Student: The target is a LexA family protein from Bradyrhizobium, possibly just one domain of it: MSQKSGARFTEKQGHYLAFIYTYSHMFGRPPAEADMRRHFGVSPPSVHQMIVTLERNGLIRRRADTPRSIEILVRPENLPILSWLGIKPSKSL

The starting binder is a nanobody: EVQLVESGGGLVQAGGSLRLFCAASGFTVSDSPIAWLRQAPGKRREWVALIFVTGGTAYADSVKDRFTISRDNAKNTVSLQMNSLKPEDTAIYFCARVLTLYKFLWGQGTQVTVSS

The two are predicted to dock like this:
Amino acid sequence: MSQKSGARFTEKQGHYLAFIYTYSHMFGRPPAEADMRRHFGVSPPSVHQMIVTLERNGLIRRRADTPRSIEILVRPENLPILSWLGIKPSKSL
Amino acid sequence: EVQLVESGGGLVQAGGSLRLFCAASGFTVSDSPIAWLRQAPGKRREWVALIFVTGGTAYADSVKDRFTISRDNAKNTVSLQMNSLKPEDTAIYFCARVLTLYKFLWGQGTQVTVSS
């Protein structure tokens, strides 16, 4: 059974995936929903709905009752998350 | 007590090199992202380089391929090797522990002056 690791995602979904990827590498653990709320400046229901959508679409995996359990199932090709810092990741990520 | 102490700054000719050091105490440098930032007179503090907990690195476009951030876990230090220095690299350089994306602990900074 093949994983849909190459599944398409919307531009907004891609920004969430890039944030989750970069945050996880920066801090060595996945972000909480609160971290995403603060970064994207959106309501708690909006973040939660996005997380549910990403999970339903096979783009992430998580344990529902465990904070900071998100695992990326795809690799975002660009990391726009670091643009707010003016820094681009090195290729050795 | 948690501290970061920068050293290695000074006056250097354009085209020259300097190595900055950041000594951490009160925490382990591999447990947090560590960044170098700089502030030139009259300018906002800007990110220069970042080393991730996982060991990955990121650089500002203006310093990419000239600066290298590295971490020495045995000495509990982070360093910034700066090559091919330009007058526009003149600034106070700060080492920072990244506590959250919006909260930092910094040292007092070290002055780097690049003369033409």
């Amino acid at each position: 059974m093949s994983q849909k690791s190459g599944a398409r995602f919307t531009e907004k979904q891609g920004h969430y995936l890039a944030f989750i990827y970069t945050y996880s590498h920066m801090f060595g653990r996945p972000p909480a929903e609160a971290d995403m709320r603060r970064h994207f400046g959106v309501s708690p229901p909006s973040v939660h709905q996005m997380i549910v959508t990403l999970e339903r679409n096979g783009l992430i995996r998580r344990r529902a009752d465990t904070p900071r359990s998100i695992e990326i199932l795809v690799r975002p090709e660009n990391l726009p998350i670091l643009s707010w810092l003016g820094i681009k990741p090195s290729k050795s990520l | 007590e948690v501290q970061l102490v920068e050293s290695g700054g000074g006056l250097v000719q354009a085209g020259g090199s300097l190595r900055l050091f950041c000594a951490a105490s009160g925490f382990t440098v591999s447990d947090s992202p560590i960044a170098w930032l700089r502030q030139a007179p009259g300018k906002r503090r800007e990110w220069v380089a970042l080393i991730f907990v996982t060991g990955g690195t990121a650089y500002a476009d203006s310093v990419k391929d000239r600066f290298t951030i590295s971490r020495d876990n045995a000495k509990n230090t982070v360093s910034l090797q700066m090559n091919s220095l330009k007058p526009e690299d003149t600034a106070i350089y700060f080492c920072a522990r990244v506590l959250t994306l919006y909260k930092f602990l910094w040292g007092q900074g070290t002055q780097v002056t690049v003369s033409s």

How does it sit?

Tutor: Both the structures and the binding effects come from computation, not measurement. Numbering runs sequentially along each chain, with no antibody scheme.

The nanobody gathers around the end of a target helix carrying H25, M26 and F27. In CDR2, L50 and F52 lie against this patch, while V53 and T54 make backbone hydrogen bonds to target M26 and H25, respectively. P33 in CDR1 and V98 in CDR3 also cover it. Further along CDR3, L101 nestles among target F19, Y23, M26, F27 and W84, and Y102 reaches target R38 and H39. Framework W47 meets target L85.

Student: Call the best design so far the parent. Does A58L strengthen its predicted hold on the target?

Tutor: No, predicted binding gets weaker. A58, in CDR2, only grazes target I87, and with leucine the complex cannot be placed reliably. A bulky branched side chain may not fit there.

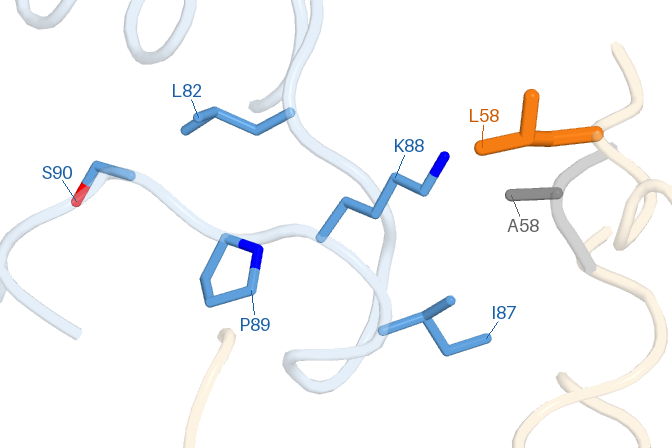
A58L near target I87 and P89, with the old side chain gray, the new one orange and target residues blue. Throughout, dashed lines are the polar contacts of just the one model drawn; the discussion ignores those that don't recur across predictions.

Student: Explain how V53M changes binding.

Tutor: It erodes predicted binding. V53 fits against target M26, F27 and G28 while its backbone bonds to M26. Methionine leaves no dependable arrangement, perhaps because a longer side chain pushes the backbones apart.

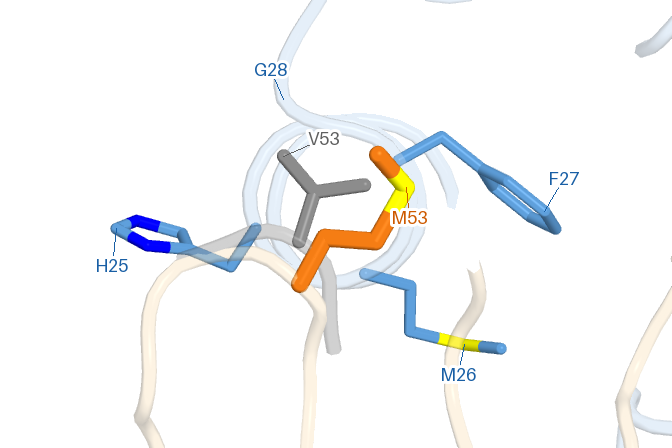
V53M beside target M26, F27 and G28.

Student: I'm thinking about V53L. Worth it?

Tutor: Probably not; binding is predicted to fall, and the placement is again uncertain. Leucine is greasy like valine, but longer and branched further out, so shape seems to matter at this helix end.

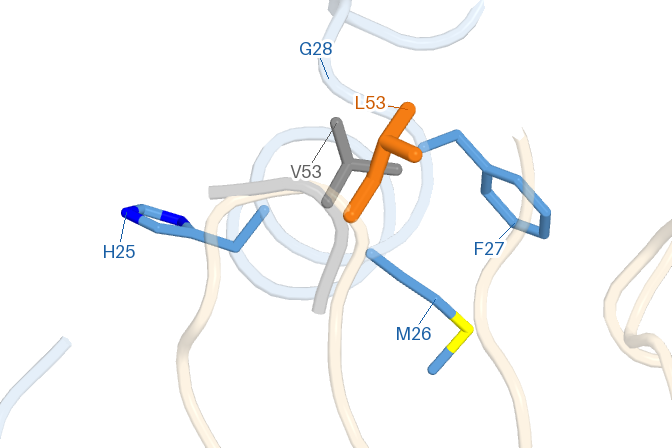
V53L beside target M26, F27 and G28.

Student: Does A58P reduce the predicted affinity?

Tutor: No, it raises it, and this design becomes the parent. The binder shifts, and where alanine brushed target I87, proline rests against target L85. Its compact ring may supply nonpolar contact and stiffen the backbone without leucine's reach.

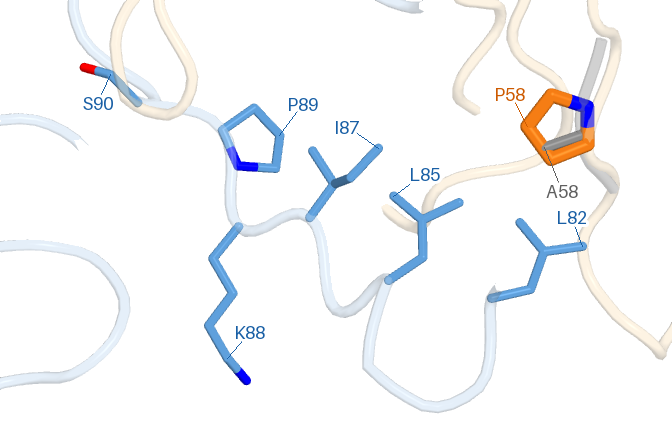
A58P near target L85 and I87.

Student: Does V53T+V98T+T100V strengthen the hold?

Tutor: No, predicted binding gets much weaker, with no reliable complex. In the parent, V53 and V98 both lie against target M26 and F27, and T100 skims F27. Threonine resembles valine in shape but brings a hydroxyl, which may be costly on this oily surface. The individual effects can't be separated.

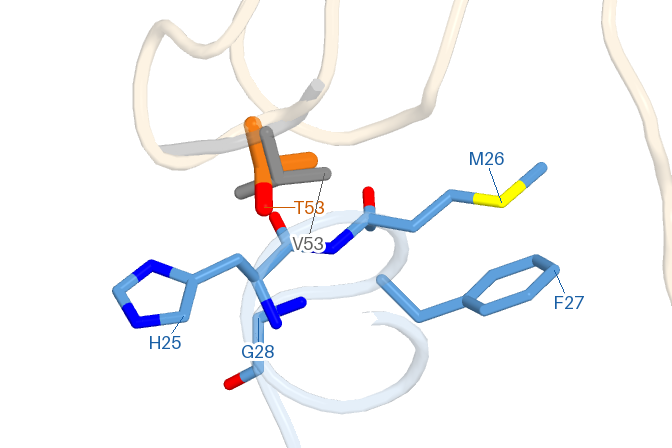
V53T near target M26 and F27, with the variant laid onto the parent's pose.

Student: What does P33L+T54S do to binding?

Tutor: It erodes it severely in the prediction, and the binder finds no convincing position. P33 covered target M26 and F27, while T54 both touched and hydrogen-bonded to target H25. Leucine may crowd the first site, or serine, lacking threonine's methyl, may loosen the second.

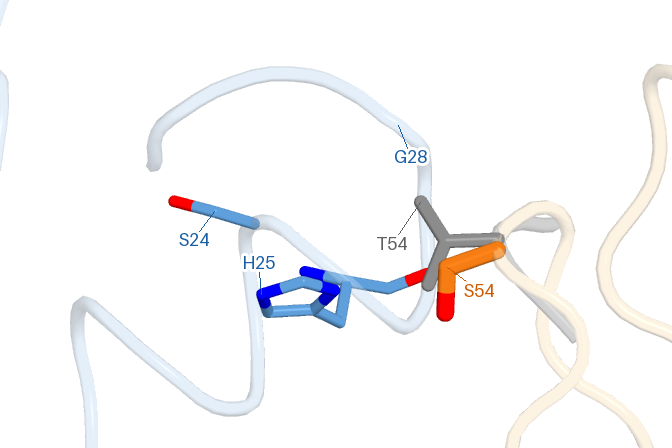
T54S near target H25, with the variant laid onto the parent's pose.

Student: Is L50M+F52Y+L99V worth making?

Tutor: Probably, yes. A gain in binding is predicted, making this the parent. M50 keeps leucine's contact with target M26 and adds target W84. Y52 lies against target H25 and M26 as phenylalanine did, and position 99 in CDR3 still only skims target F27.

The binder also shifts, bringing W47 and P58 against target W84, and L101 against target L85. Flexible methionine suits a broad aromatic ring, so better packing around W84 is a plausible reason, though no single substitution can take the credit.

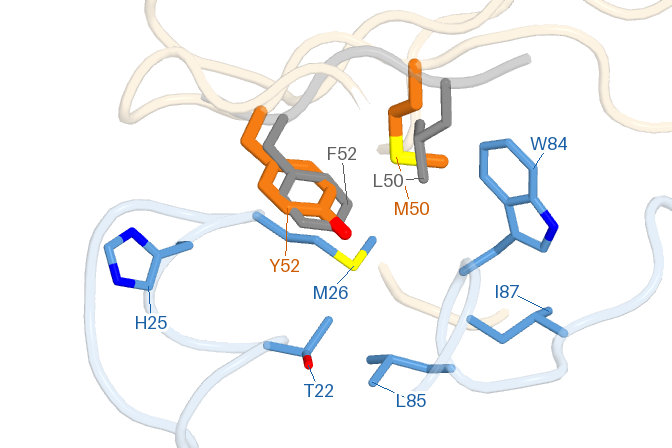
F52Y and L50M near target H25, M26 and W84.

Student: Does M50L+V99I+F104Y reduce the predicted affinity?

Tutor: Yes, it does. Leucine at 50 keeps target W84 but loses M26. Position 99 stays marginal, and CDR3 residue 104 touches target I87 with either ring. Binder P58 also loses target W84, and L101 loses target L85, so the packing seems to loosen overall.

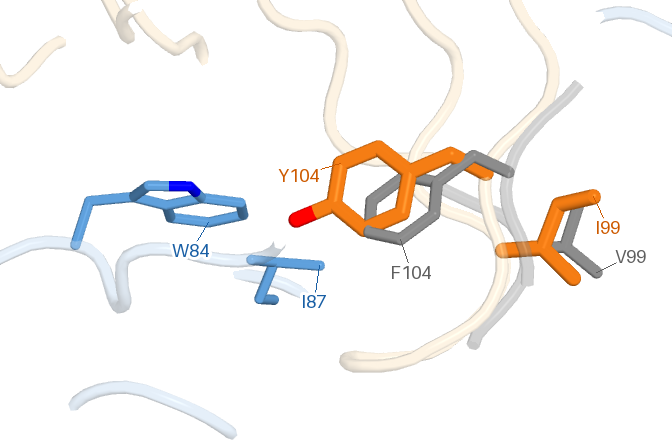
F104Y and V99I with target W84 and I87.

Student: Does Y59Q strengthen the hold?

Tutor: No, predicted binding gets weaker. Y59 in CDR2 only brushes target W84, and glutamine makes no lasting contact. But the binder shifts: W47 and P58 lose target W84, and framework L37 loses target P89. The tyrosine may help by supporting its neighbors.

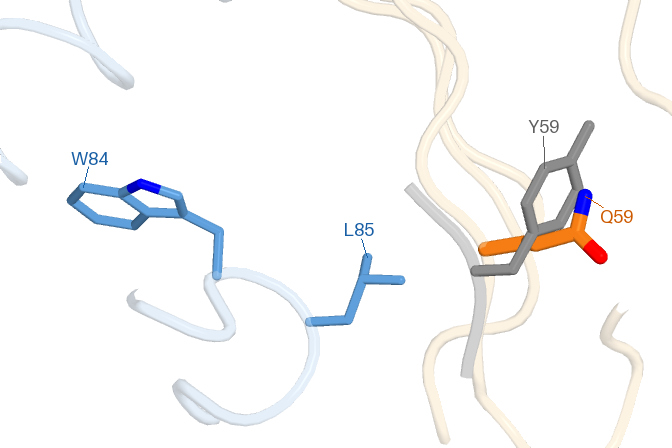
Y59Q near target W84 and L85.

Student: How does V98I+L101H+F104E change binding?

Tutor: Predicted binding drops sharply. I98 adds target M26 to valine's contact with F27. H101 keeps target F19 and Y23 and hydrogen-bonds to the backbone of target D35, but gives up F27, L85 and I87. E104 loses target I87, and P58 loses target W84. The new hydrogen bond apparently cannot repay so much lost nonpolar contact.

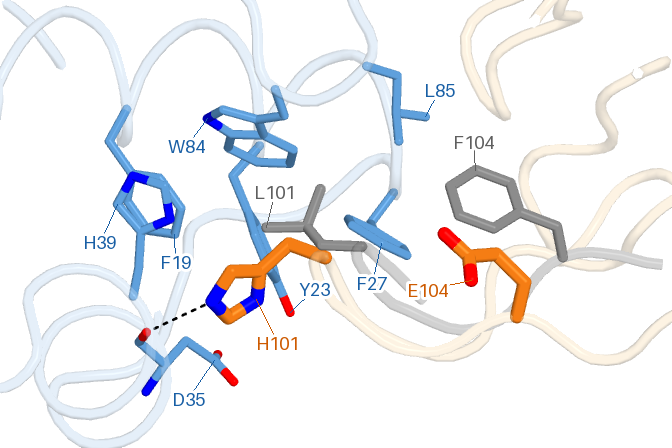
L101H and F104E with target F19, Y23, F27 and D35.

Student: What about Y52F+T54Y?

Tutor: Probably not worth it; binding is predicted to fall steeply, with no trustworthy complex. Y52 lay against target H25 and M26, and T54 was hydrogen-bonded to H25. Earlier parents accommodated F52, so I suspect the large ring replacing the small threonine, though this design doesn't isolate it.

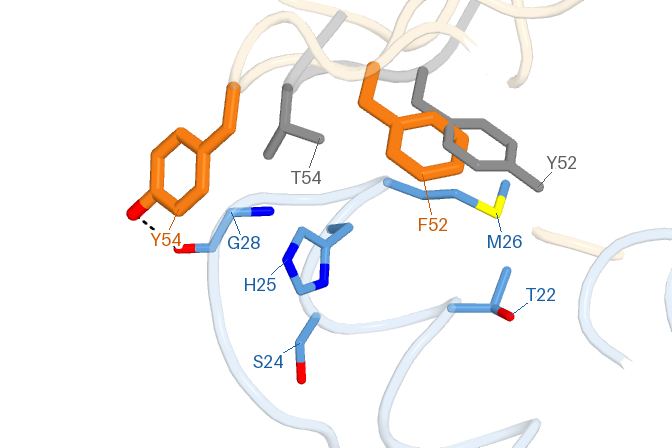
T54Y and Y52F around target H25 and M26.

Student: Does M50V+V53T reduce the predicted affinity?

Tutor: Yes, greatly, and the binder's position becomes uncertain. Valine may be too short to span target M26 and W84 as M50 did, while threonine again puts a polar group where V53 met target M26 and F27. Either could be responsible.

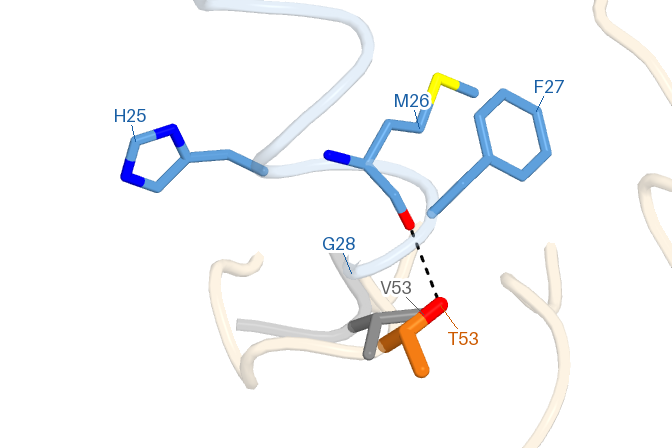
V53T beside target M26, F27 and G28.

Student: Does L101A strengthen the hold?

Tutor: No, predicted binding gets far weaker. Leucine gathered target F19, Y23, F27, L85 and I87 around itself, whereas alanine touches only W84. The binder shifts, W47 and M50 lose target W84, and L37 loses target P89. New contacts from Y102 to target H39 and F104 to target L85 don't compensate. L101 looks like an anchor filling a hydrophobic pocket.

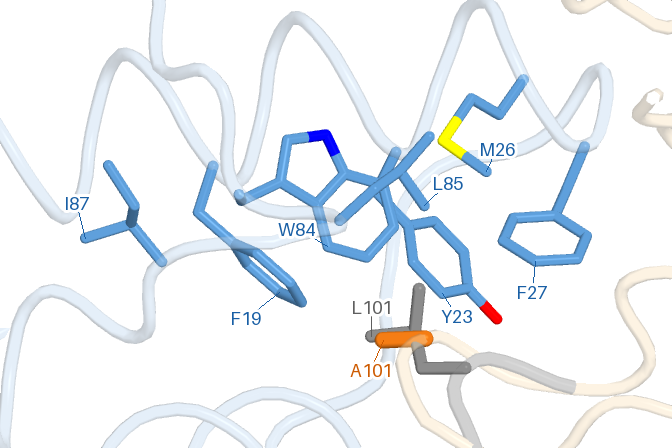
L101A among target F19, Y23, F27 and W84.

Student: Explain how K103H changes binding.

Tutor: It leaves predicted binding about as is, so the parent stays. K103 in CDR3 has no persistent target contact. Histidine just grazes target L93, and framework W106 picks up target S92. These contacts seem too peripheral to matter much.

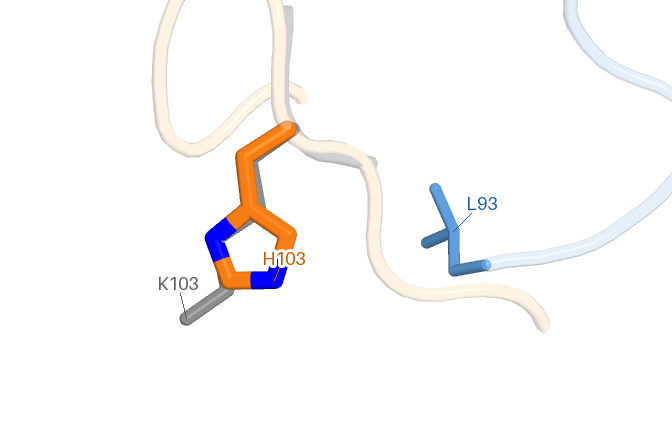
K103H near target L93.

Student: I'm considering L101I. Worth it?

Tutor: Probably not; a large fall in binding is predicted. Isoleucine keeps target F19 and F27 and, like Y102, gains target H39, but it loses Y23, L85 and I87. Binder P58 and F104 also lose target W84 and I87, respectively. The volume is unchanged, so branching next to the backbone probably fits this pocket badly.

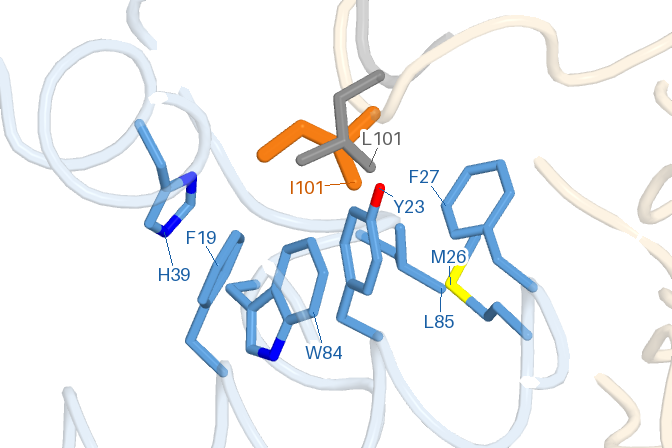
L101I among target F19, Y23, F27 and H39.

Student: Does G56M+L105V reduce the predicted affinity?

Tutor: No, it raises it, and this design is the new parent. G56 in CDR2 made no steady contact, but methionine reaches target Y21 and H25, whose rings suit its pliable, sulfur-containing chain. Binder Y52 also gains target T22. Position 105 in CDR3 stays clear of the target with either residue, so M56 is the likelier contributor, though it isn't tested alone.

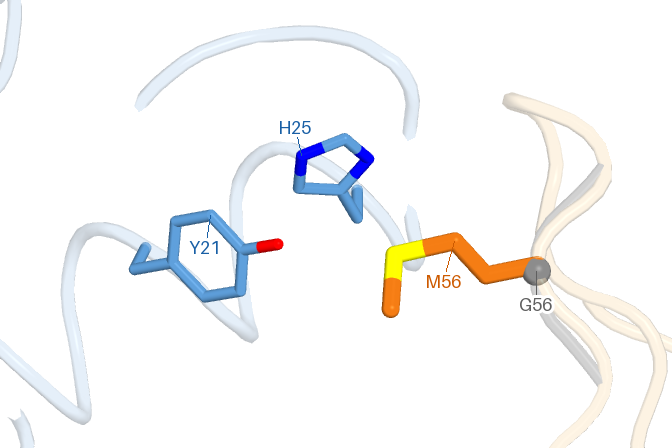
G56M beside target Y21 and H25.

Student: Does P33G+Y52F+P58A strengthen the hold?

Tutor: No, predicted binding gets much weaker. F52 keeps tyrosine's contacts, but G33 loses target F27 and hardly reaches M26, and A58 lets go of target W84. As the binder shifts, framework L37 and W47 lose target P89, and W47 loses W84. Gains in CDR3, including a hydrogen bond from Y102 to target H39, fall short. Removing the prolines plausibly costs both packing and rigidity.

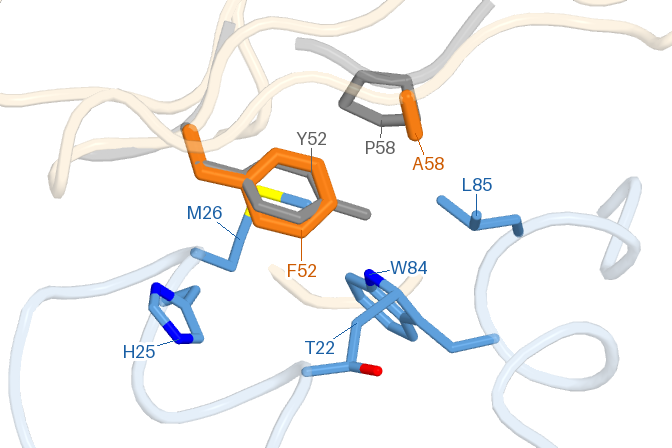
Y52F and P58A with target H25, M26 and W84.

Student: What does M50L+Y52S+M56S do to binding?

Tutor: It erodes predicted binding badly, leaving no credible placement. M50 touched target W84, Y52 covered target T22, H25 and M26, and M56 lay against target Y21 and H25. Small, polar serines probably leave that helix face uncovered, though leucine may share the blame.

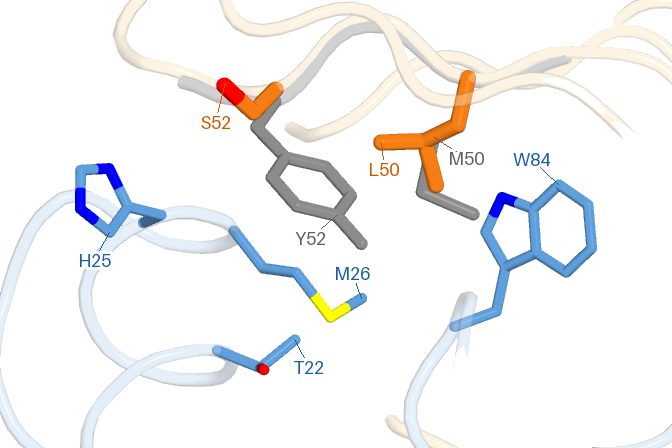
Y52S and M50L near target T22, H25, M26 and W84, with the variant laid onto the parent's pose.

Student: Is L101I worth it in the current parent?

Tutor: Probably not; binding is again predicted to fall steeply. Isoleucine retains target F19, Y23 and F27 but loses M26, L85 and I87. The binder shifts, L37 loses target P89, and W47 loses its hydrogen bond to the backbone of target I87, although Y102 gains one to the backbone of target R38. In both parents, isoleucine fails to bridge the target's helix and loop as leucine does.

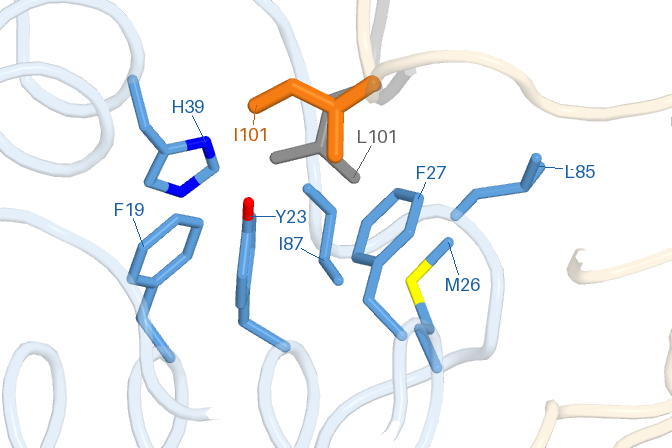
L101I among target F19, Y23, F27, L85 and I87.

Student: Which design is best overall?

Tutor: The one carrying L50M+F52Y+G56M+A58P+L99V+L105V. It is predicted to bind far better than the start, with a confidently modelled interface: EVQLVESGGGLVQAGGSLRLFCAASGFTVSDSPIAWLRQAPGKRREWVAMIYVTGMTPYADSVKDRFTISRDNAKNTVSLQMNSLKPEDTAIYFCARVVTLYKFVWGQGTQVTVSS

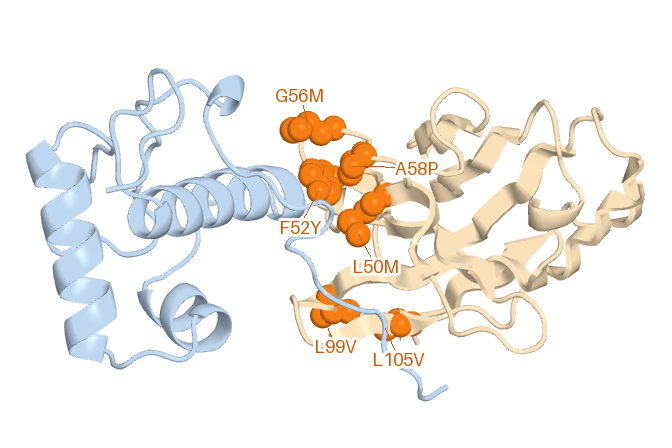
The final complex, with the target pale blue, the binder pale orange and side chains that differ from the start as orange spheres.

Student: So what does this target want from a binder?

Tutor: The predictions favor close nonpolar packing on two neighboring surfaces, supported by backbone hydrogen bonds.

At the target's helix end, H25 to G28, they favor compact binder residues: valine at 53 and threonine at 54 making the backbone bonds, with P33 and V98 against target F27. Beside these, they favor an aromatic ring at 52 and methionine at 56 to cover target Y21, T22 and H25.

On the target's loop from W84 to P89, they favor M50 and P58 against W84, helped by framework W47 and L37, with Y59 retained nearby. Between helix and loop, they favor leucine specifically at 101.

They disfavor longer side chains at 53, leucine at 58, and shrinking or rebranching 101. Polar replacements at the nonpolar contacts also fare poorly, though most of that evidence comes from combined substitutions.